# Mutations in an antibody Fv modelled against a bacterial DUF4258 domain-containing protein

Target, a DUF4258 domain-containing protein: MHQRKISADEIKEVLTEGEIIEEYPGDRPFQTRLLLGYTKKGRSLHTVVAVGPEAPMLWVITVYEPDPKEWEEGLKKRRKEQ

Starting Fv, numbered sequentially along each chain: VH: EVQLVESGAEVKKPGSSVKVSCMASGGTFRNAEFSWVRQAPGQGLEWMGGIYPRYRIKNYAQKFQGRVTITADASTSTVYMELSSLRSEDTAVYYCARAELYFNSYFGSPAMEVWGQGTTVTVSS VL: QSALTQPASLSGSPGQSITISCSGSSSDDDDITFYSWYQQHPGKAPKLIIYDNSKRPSGVSDRLSGSKSGTTASLTISGLQAEDEADYYCSSYDVSEPPVFGGGTKLTVL

In silico complex, binder last:
């Protein structure tokens, strides 16, 4: 998979309008969530974020374009492993 | 304390594959990032790829795309790296490393704080 | 991410200070790229000495300091000692790209 650099503006767009597609409340030191969002130009991004104990504390851990070979159409549900 | 223990040294023929394991103990496995970094004799460090086992996120350096496969088994806290189509140039020490997350203003910034002892893979005819 | 350029070798005398540079490309000059430094003695695994541009892990001497200016990261070692003779690697990371290592700098203490 060939990955292009994702800009800070694109990350901000996903954080503003992104949908929570997975939650990990047991992650340490803070719970984490997987977000799906689309940039203004329609780029599909997944973002893993850590959520602090008080709003609005939020840290971006990683951002990537989801691979359609690993994610079902719509990019919200993982395909089964073979 | 977190420790990484790698599998033993391997001697391989050209064209074969090697699978190196890295067992983590004494720390959190689920949401940590693990990397594979190799070092050929007298050469520098070369990042090969990495995995976040919890999120099933895998990244590979372009040089190794198509030849390297990184997997994880959460039940045994073990990460694996398989390199196929081996050549003499693949003779190196293969390290696994676990990143710690350091939270700054807006990012969880990883740094490779814990390293395995290294696995020597020798490829010769 | 782009290649990181380090000098291949540097030398210094005991008690002096030296600075090892690590230059990236213009695309690395942003708020989402962070630098780390690793020290490696012969036959040993690398050891993290600087993370998040300038911070030290527990147990790392305050003689070692790091900084970032634009696309250049710097490692400074003050009060050089014989045990500082090692290979040093910079690495860059951002949340959207895989990490990259510099080519390494062999530091000799004369």
């Amino acid at each position: 998979m060939h990955q292009r650099k994702i800009s800070a503006d694109e990350i901000k767009e996903v954080l503003t309008e992104g949908e929570i597609i997975e939650e990990y409340p047991g992650d340490r030191p803070f719970q984490t969530r997987l977000l799906l969002g689309y940039t203004k130009k329609g780029r599909s991004l997944h973002t893993v974020v850590a959520v602090g104990p008080e709003a609005p504390m939020l840290w971006v851990i990683t951002v990537y374009e989801p691979d359609p070979k690993e994610w079902e159409e719509g990019l919200k549900k993982r395909r089964k492993e073979q | 304390e977190v420790q990484l223990v790698e599998s033993g040294a391997e001697v391989k023929k050209p064209g074969s594959s090697v699978k190196v394991s890295c067992m983590a103990s004494g720390g959190t496995f689920r949401n940590a990032e693990f990397s594979w970094v190799r070092q050929a004799p007298g050469q520098g460090l070369e990042w090969m790829g990495g995995i976040y086992p919890r999120y099933r996120i895998k990244n590979y350096a372009q040089k190794f795309q198509g030849r390297v496969t990184i997997t994880a088994d959460a039940s045994t806290s073990t990460v694996y790296m398989e390199l196929s189509s081996l050549r003499s140039e693949d003779t190196a020490v293969y390290y696994c490393a676990r990143a710690e997350l350091y939270f700054n203003s807006y990012f969880g910034s990883p740094a490779m704080e814990v390293w395995g002892q290294g696995t020597t893979v020798t490829v010769s005819s | 991410q782009s290649a990181l350029t380090q000098p291949a070798s540097l030398s210094g005398s005991p008690g002096q200070s030296i600075t090892i540079s690590c230059s990236g490309s213009s695309s690395d000059d942003d708020d989402i790229t962070f630098y780390s430094w690793y020290q490696q003695h012969p036959g040993k695994a690398p050891k993290l000495i600087i993370y998040d541009n300038s911070k030290r892990p527990s147990g790392v001497s305050d003689r070692l300091s790091g900084s970032k200016s634009g696309t250049t990261a710097s490692l400074t070692i003050s009060g050089l000692q014989a045990e500082d003779e090692a290979d040093y690697y910079c690495s860059s990371y951002d949340v959207s790209e895989p990490p990259v290592f510099g080519g390494g700098t062999k530091l000799t203490v004369l």

All structures and changes in binding described here came from prediction, not from measurement.

## Step 1: VH F103N

VH F103N, in CDR-H3, was predicted to diminish binding. The phenylalanine had packed against target P29, F30, A50 and W59, whereas asparagine made no stable contact. Neighbouring VH Y102 took over part of this patch, but two backbone hydrogen bonds from the loop to target W59 and V60 disappeared. A small polar amide was probably a poor match for so hydrophobic a surface.

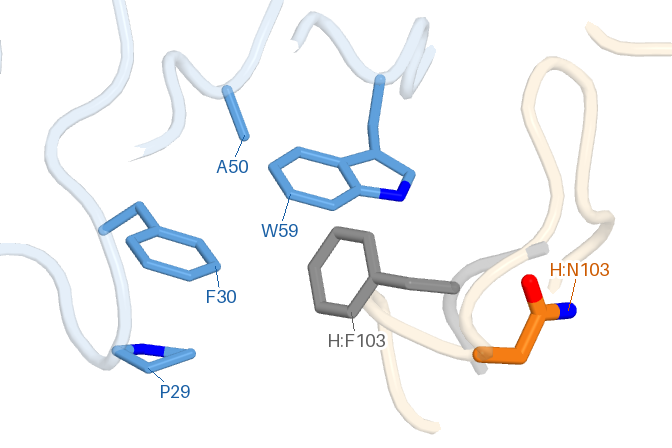
VH F103N beside target P29, F30, A50 and W59, with the old side chain in gray, the new one in orange and target residues in blue. The close-ups each come from a single predicted structure, whose polar contacts are dashed; some don't hold up in repeat predictions, and the text doesn't count them.

## Step 2: VL V95Y

In CDR-L3, VL V95Y was expected to hurt. Valine had lain along the target strand from V60 to V63, hydrogen-bonding through its backbone to T62 and V63. Tyrosine touched only I61 and T62 and made neither bond, suggesting that its bulk kept the loop from settling against the strand.

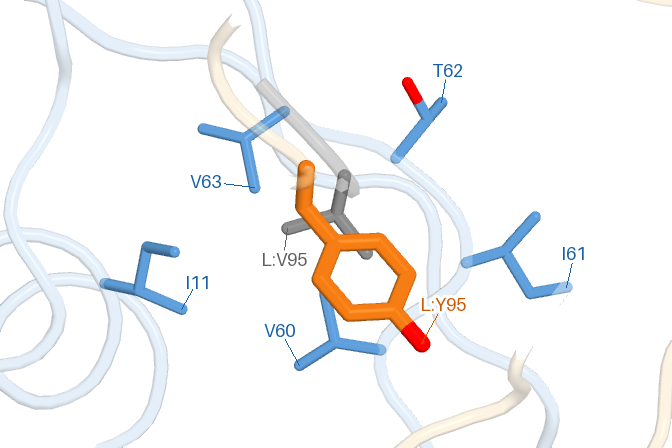
VL V95Y with target I11 and V60 to V63.

## Step 3: VH R30Y + F103D

The pair VH R30Y + F103D was predicted to diminish binding. Neither arginine nor tyrosine at VH 30, in CDR-H1, engaged the target steadily. Aspartate at VH 103 gave up the hydrophobic patch, with VH Y102 again partly filling in, and VH N31 lost its contacts with target D27 and R28. Loss of the ring was the likelier cause, given step 1, although the mutations were not tested separately.

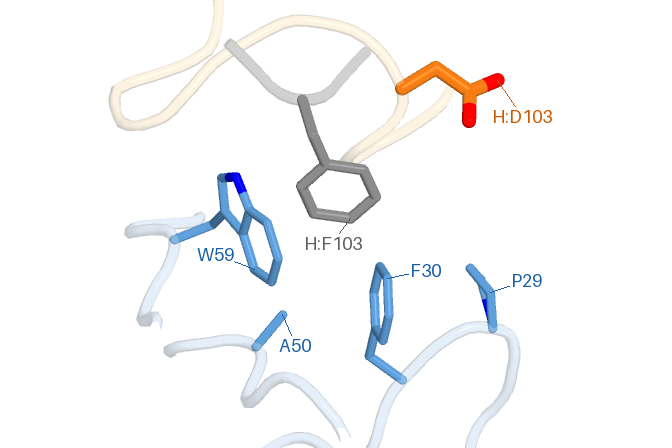
VH F103D with target P29, F30, A50 and W59.

## Step 4: VH Y106F + G108V

Together, the CDR-H3 mutations VH Y106F + G108V were expected to help, and they became part of the baseline. Both positions kept their backbone hydrogen bonds to target V60 and added side-chain packing: VH F106 against target K12, L15 and V60, and VH V108 against W59, V60 and I61. Farther away, VH Y55 traded a hydrogen bond to target D27 for contacts with R33 and L34. Burying more nonpolar surface around an intact backbone pairing plausibly explained the gain, but neither mutation could be credited alone.

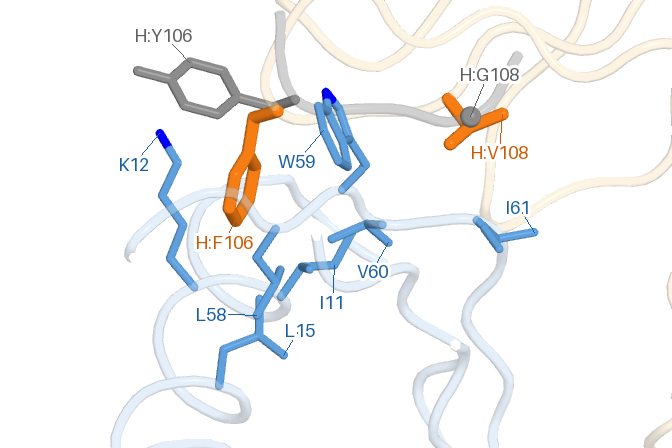
VH Y106F + G108V with target I11, K12, L15 and L58 to I61.

## Step 5: VH R54V

VH R54V, in CDR-H2, was expected to hurt. Valine still packed on target Y24 but could not replace the arginine's salt bridge to D27. Adjacent VH Y55 regained its bond to D27 while letting go of R33 and L34. The arginine therefore seemed to supply a complementary charge, and perhaps also to position its neighbour.

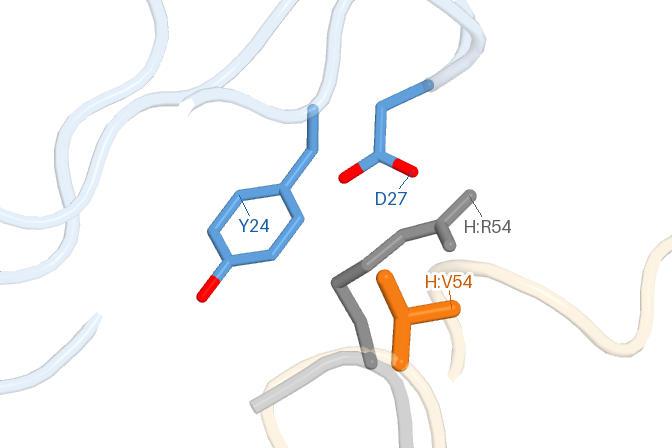
VH R54V with target Y24 and D27.

## Step 6: VH I57S

Binding was predicted to diminish sharply with VH I57S, also in CDR-H2. Serine remained against target Y64, though it offered that ring much less nonpolar surface than isoleucine had. Elsewhere, VH F107 lost target I11, and VL V95 shifted from target I61 to T62. These modest changes did not fully account for the size of the effect.

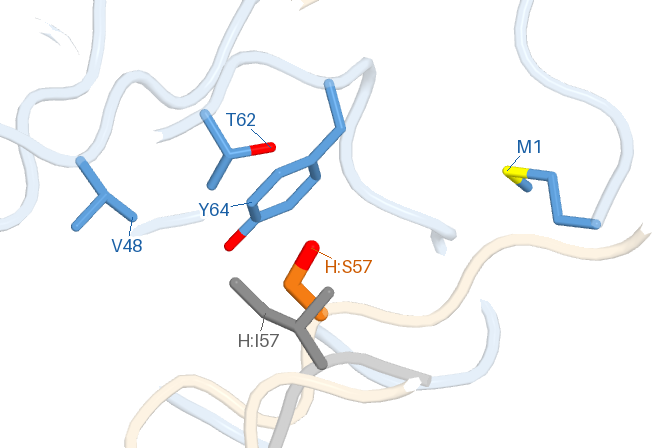
VH I57S with target M1, V48, T62 and Y64.

## Step 7: VH R54F + VL E97K

Combining VH R54F + VL E97K was expected to hurt substantially. Phenylalanine packed on target Y24 and D27 without the salt bridge, and VH Y55 rearranged as in step 5. In CDR-L3, lysine replaced an acidic residue beside target K5, bringing two positive charges together. Either electrostatic change could have contributed.

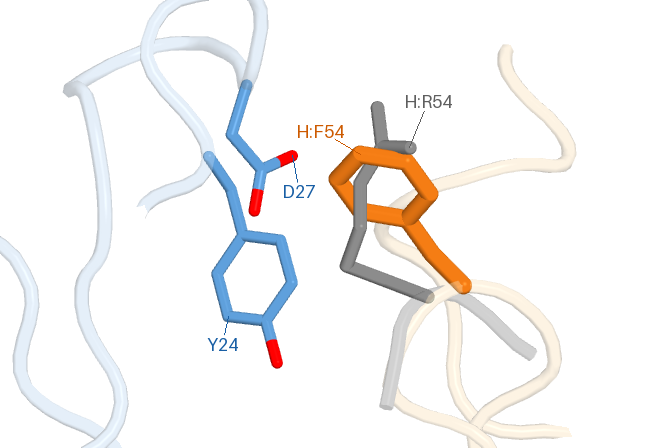
VH R54F with target Y24 and D27.

## Step 8: VH Y52F + Y55W

The CDR-H2 pair VH Y52F + Y55W was predicted to diminish binding. VH 52 made only glancing contact before and after. Tryptophan at VH 55 retained the tyrosine's contacts with target Y24, T32, V48 and R78 and reached I61, but it lost the packing on R33 and L34 and the hydrogen bond to the R33 backbone. The larger ring may have fitted less well, although removal of the VH 52 hydroxyl could also have mattered.

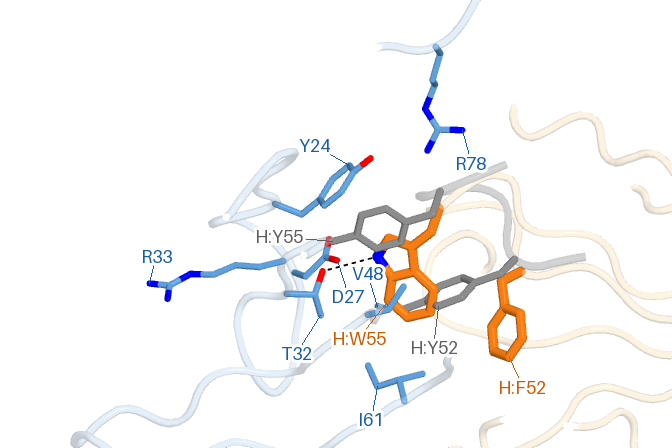
VH Y52F + Y55W with target Y24, D27, T32, R33, V48, I61 and R78.

## Step 9: VL V95L

Although chemically conservative, VL V95L was predicted to diminish binding greatly. Leucine kept target V60 and reached I11, but lost I61 and the backbone hydrogen bonds to T62 and V63. Tyrosine had broken the same bonds, so compact, β-branched valine appeared to suit this strand better than either larger residue.

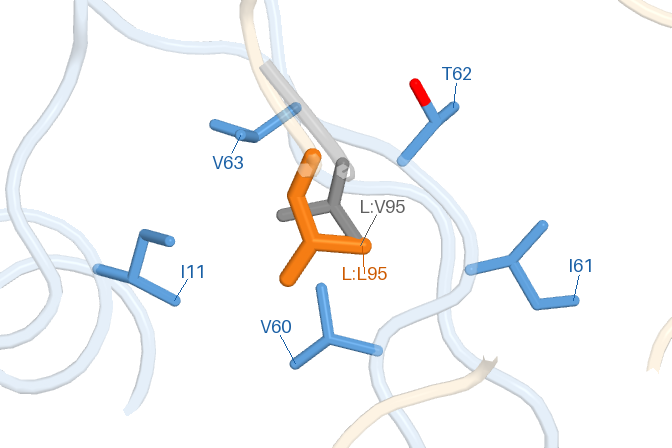
VL V95L with target I11 and V60 to V63.

## Step 10: VH L101F

VH L101F, in CDR-H3, was predicted to boost binding and was carried forward. Leucine had only grazed target I61 in the baseline, whereas phenylalanine packed against it, with no other contacts changing. The larger ring probably closed a gap over this hydrophobic side chain.

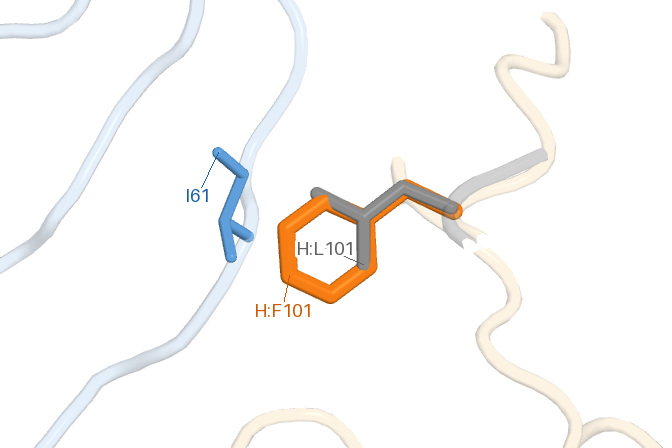
VH L101F with target I61.

## Step 11: VH R54G

VH R54G was expected to hurt considerably. Glycine forfeited the salt bridge to target D27 and nearly all contact with Y24, and VH Y55 again withdrew from R33 and L34. The penalty exceeded that of valine on an earlier baseline, perhaps because valine had preserved the Y24 packing and glycine also loosened the loop.

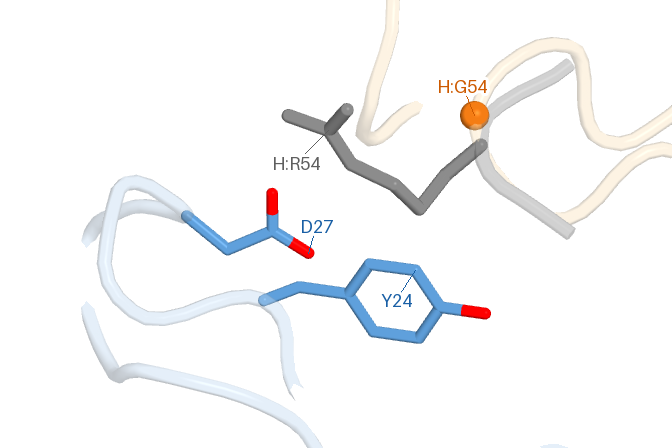
VH R54G with target Y24 and D27.

## Step 12: VH Y52S + I57L

With VH Y52S + I57L, binding was predicted to diminish markedly. Serine lost the tyrosine's light contacts with target T32, V48 and I61, while leucine still packed on Y64. In CDR-H3, VH F106 lost target K12 and VH F107 lost I11. The ring at VH 52 or the shape of isoleucine at VH 57 may have supported the wider interface, but their roles could not be separated.

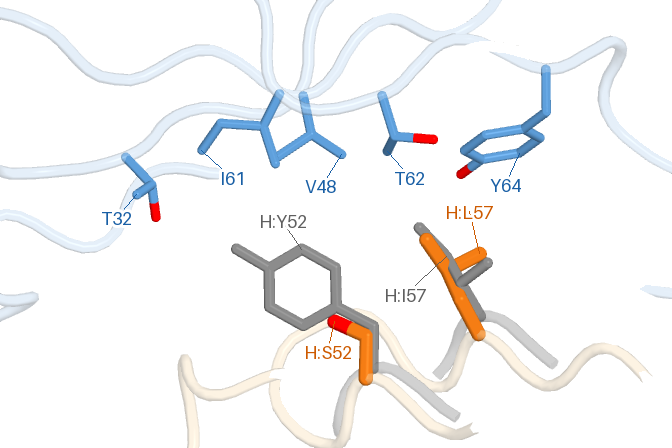
VH Y52S + I57L with target T32, V48, I61, T62 and Y64.

## Step 13: VH Y55D + VL D28T

VH Y55D + VL D28T was expected to hurt severely. Aspartate formed a salt bridge with target R78, but it sat near the like charge of E22 and abandoned the tyrosine's contacts with Y24, T32, R33, L34 and V48. VH F106 also lost its packing. VL 28, in CDR-L1, had no lasting target contact in either form, which made VH Y55D the more plausible cause without isolating it.

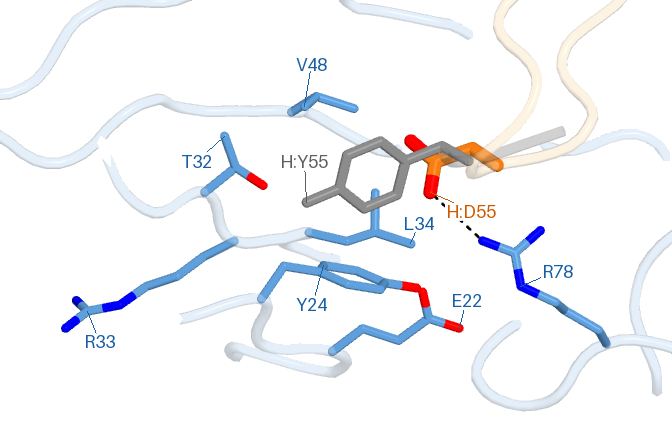
VH Y55D with target E22, Y24, T32, R33, L34, V48 and R78.

## Step 14: VH F101V + VL E97D

The combination VH F101V + VL E97D was predicted to diminish binding strongly. Valine no longer reached target I61, undoing the contact gained in step 10. Aspartate at VL 97 formed a salt bridge with target K5, which the glutamate had only brushed in this baseline. Any benefit from that bridge appeared to be outweighed by the lost packing.

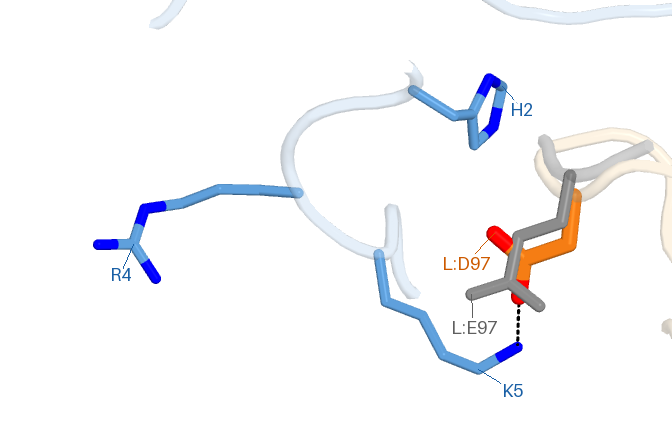
VL E97D with target H2, R4 and K5.

## Step 15: VH S105T

VH S105T, in CDR-H3, was expected to make little difference and was not kept. Serine had skimmed target L58 and W59, and threonine skimmed only W59. VH F106 lost target V60 and VH F107 lost I11 without an evident penalty. The side chain at VH 105 seemed peripheral to the interface.

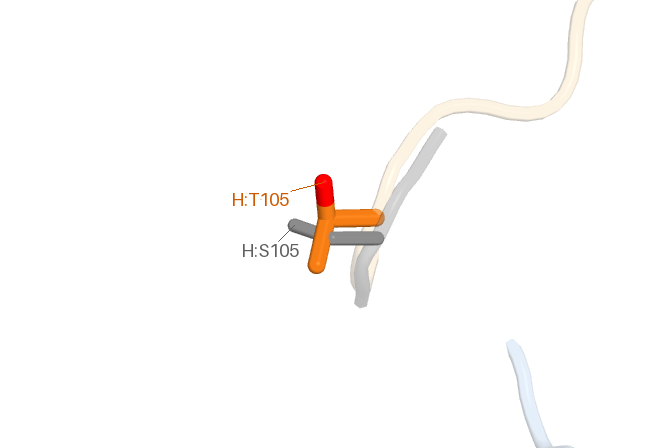
VH S105T, with no target residue close enough to be drawn.

## Step 16: VH F103Y + VL D94E

VH F103Y + VL D94E was predicted to boost binding, and both mutations entered the baseline. Unlike asparagine and aspartate, tyrosine preserved the packing on target P29, F30, A50 and W59. Its backbone also hydrogen-bonded to W59, as that of VH N104 had previously. In CDR-L3, glutamate maintained the salt bridge to target K5. VH F107 gained target A8 and VL S96 gained V63, while VL Y93 and VL V95 lost contacts with target I61 and V60, respectively. Small adjustments in fit may have produced the improvement, which could not be assigned to either mutation.

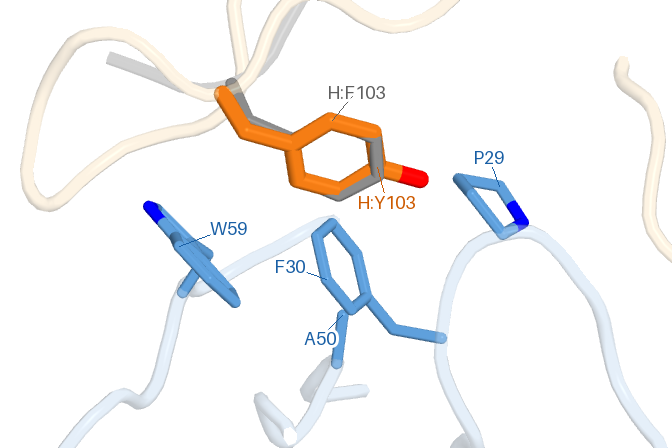
VH F103Y with target P29, F30, A50 and W59.

## Step 17: VL P98D

Predicted binding was essentially unchanged by VL P98D, and the baseline kept its proline. Neither residue at this CDR-L3 position made persistent contact with the target, so the added charge apparently had no partner.

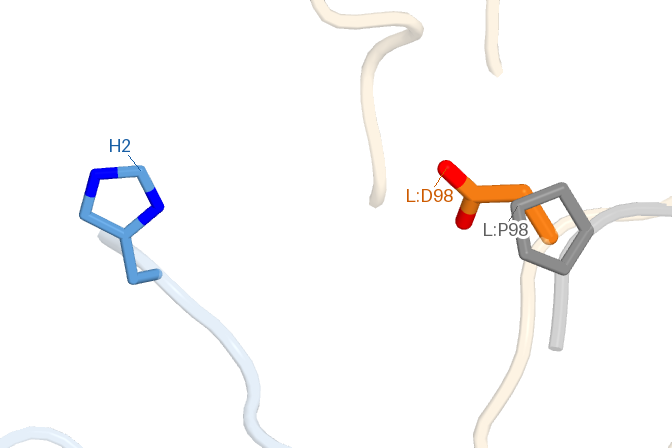
VL P98D with target H2.

## Step 18: VL E97D

On its own, VL E97D was expected neither to help nor to hurt, and it was not adopted. Glutamate had been in marginal contact with target K5, and aspartate made no steady contact, although VL S96 gained a backbone hydrogen bond to target Q3. The salt bridge of step 14 did not recur. Despite the different baseline, this neutral result pointed to VH F101V as the main liability in that step.

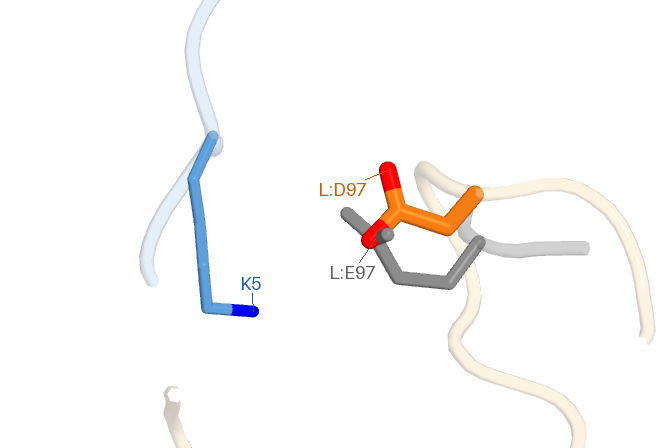
VL E97D with target K5.

## The resulting design and the target's preferences

The best design was the baseline from step 16, carrying VH L101F + F103Y + Y106F + G108V and VL D94E. Its interface was modelled with confidence, and it was predicted to bind far better than the starting Fv.

Final Fv: VH: EVQLVESGAEVKKPGSSVKVSCMASGGTFRNAEFSWVRQAPGQGLEWMGGIYPRYRIKNYAQKFQGRVTITADASTSTVYMELSSLRSEDTAVYYCARAEFYYNSFFVSPAMEVWGQGTTVTVSS VL: QSALTQPASLSGSPGQSITISCSGSSSDDDDITFYSWYQQHPGKAPKLIIYDNSKRPSGVSDRLSGSKSGTTASLTISGLQAEDEADYYCSSYEVSEPPVFGGGTKLTVL

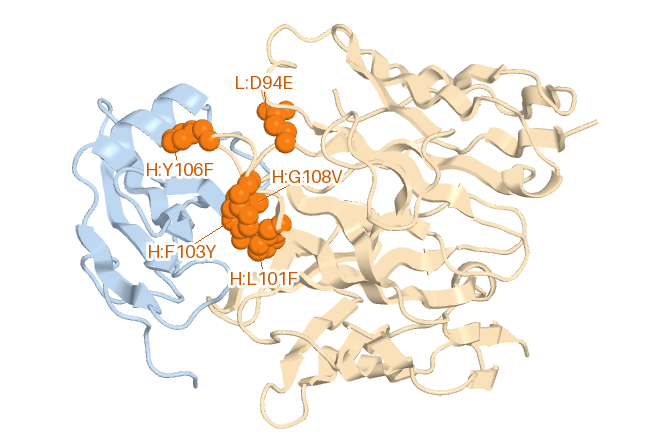
The whole final complex, with the target in pale blue, the binder in pale orange and side chains that differ from the start as orange spheres.

The predictions favored a hydrophobic CDR-H3 paired through its backbone with the target strand at V60. This meant phenylalanine at VH 101 over target I61 and an aromatic ring at VH 103 against P29, F30, A50 and W59. Phenylalanine at VH 106 and valine at VH 108, tested only together, extended the packing across target K12, L15 and W59 to I61.

In CDR-H2, the models preferred arginine at VH 54 for target D27 and Y24, tyrosine at VH 55 for the surface formed by Y24, T32 to L34 and V48, and isoleucine at VH 57 for Y64. Tyrosine at VH 52 was replaced only in pairs, both unfavorable. In CDR-L3, the favored design kept a compact valine at VL 95 beside target T62 and an acidic residue at VL 94 opposite K5.

The predictions argued against small polar residues at VH 103 or VH 57, removal of the VH 54 charge and enlargement of VL 95. On evidence from paired mutations, they also disfavored shrinking VH 101, replacing VH Y55 and placing a positive charge near target K5. The substitutions VH S105T, VL P98D and VL E97D were tolerated but offered no predicted gain.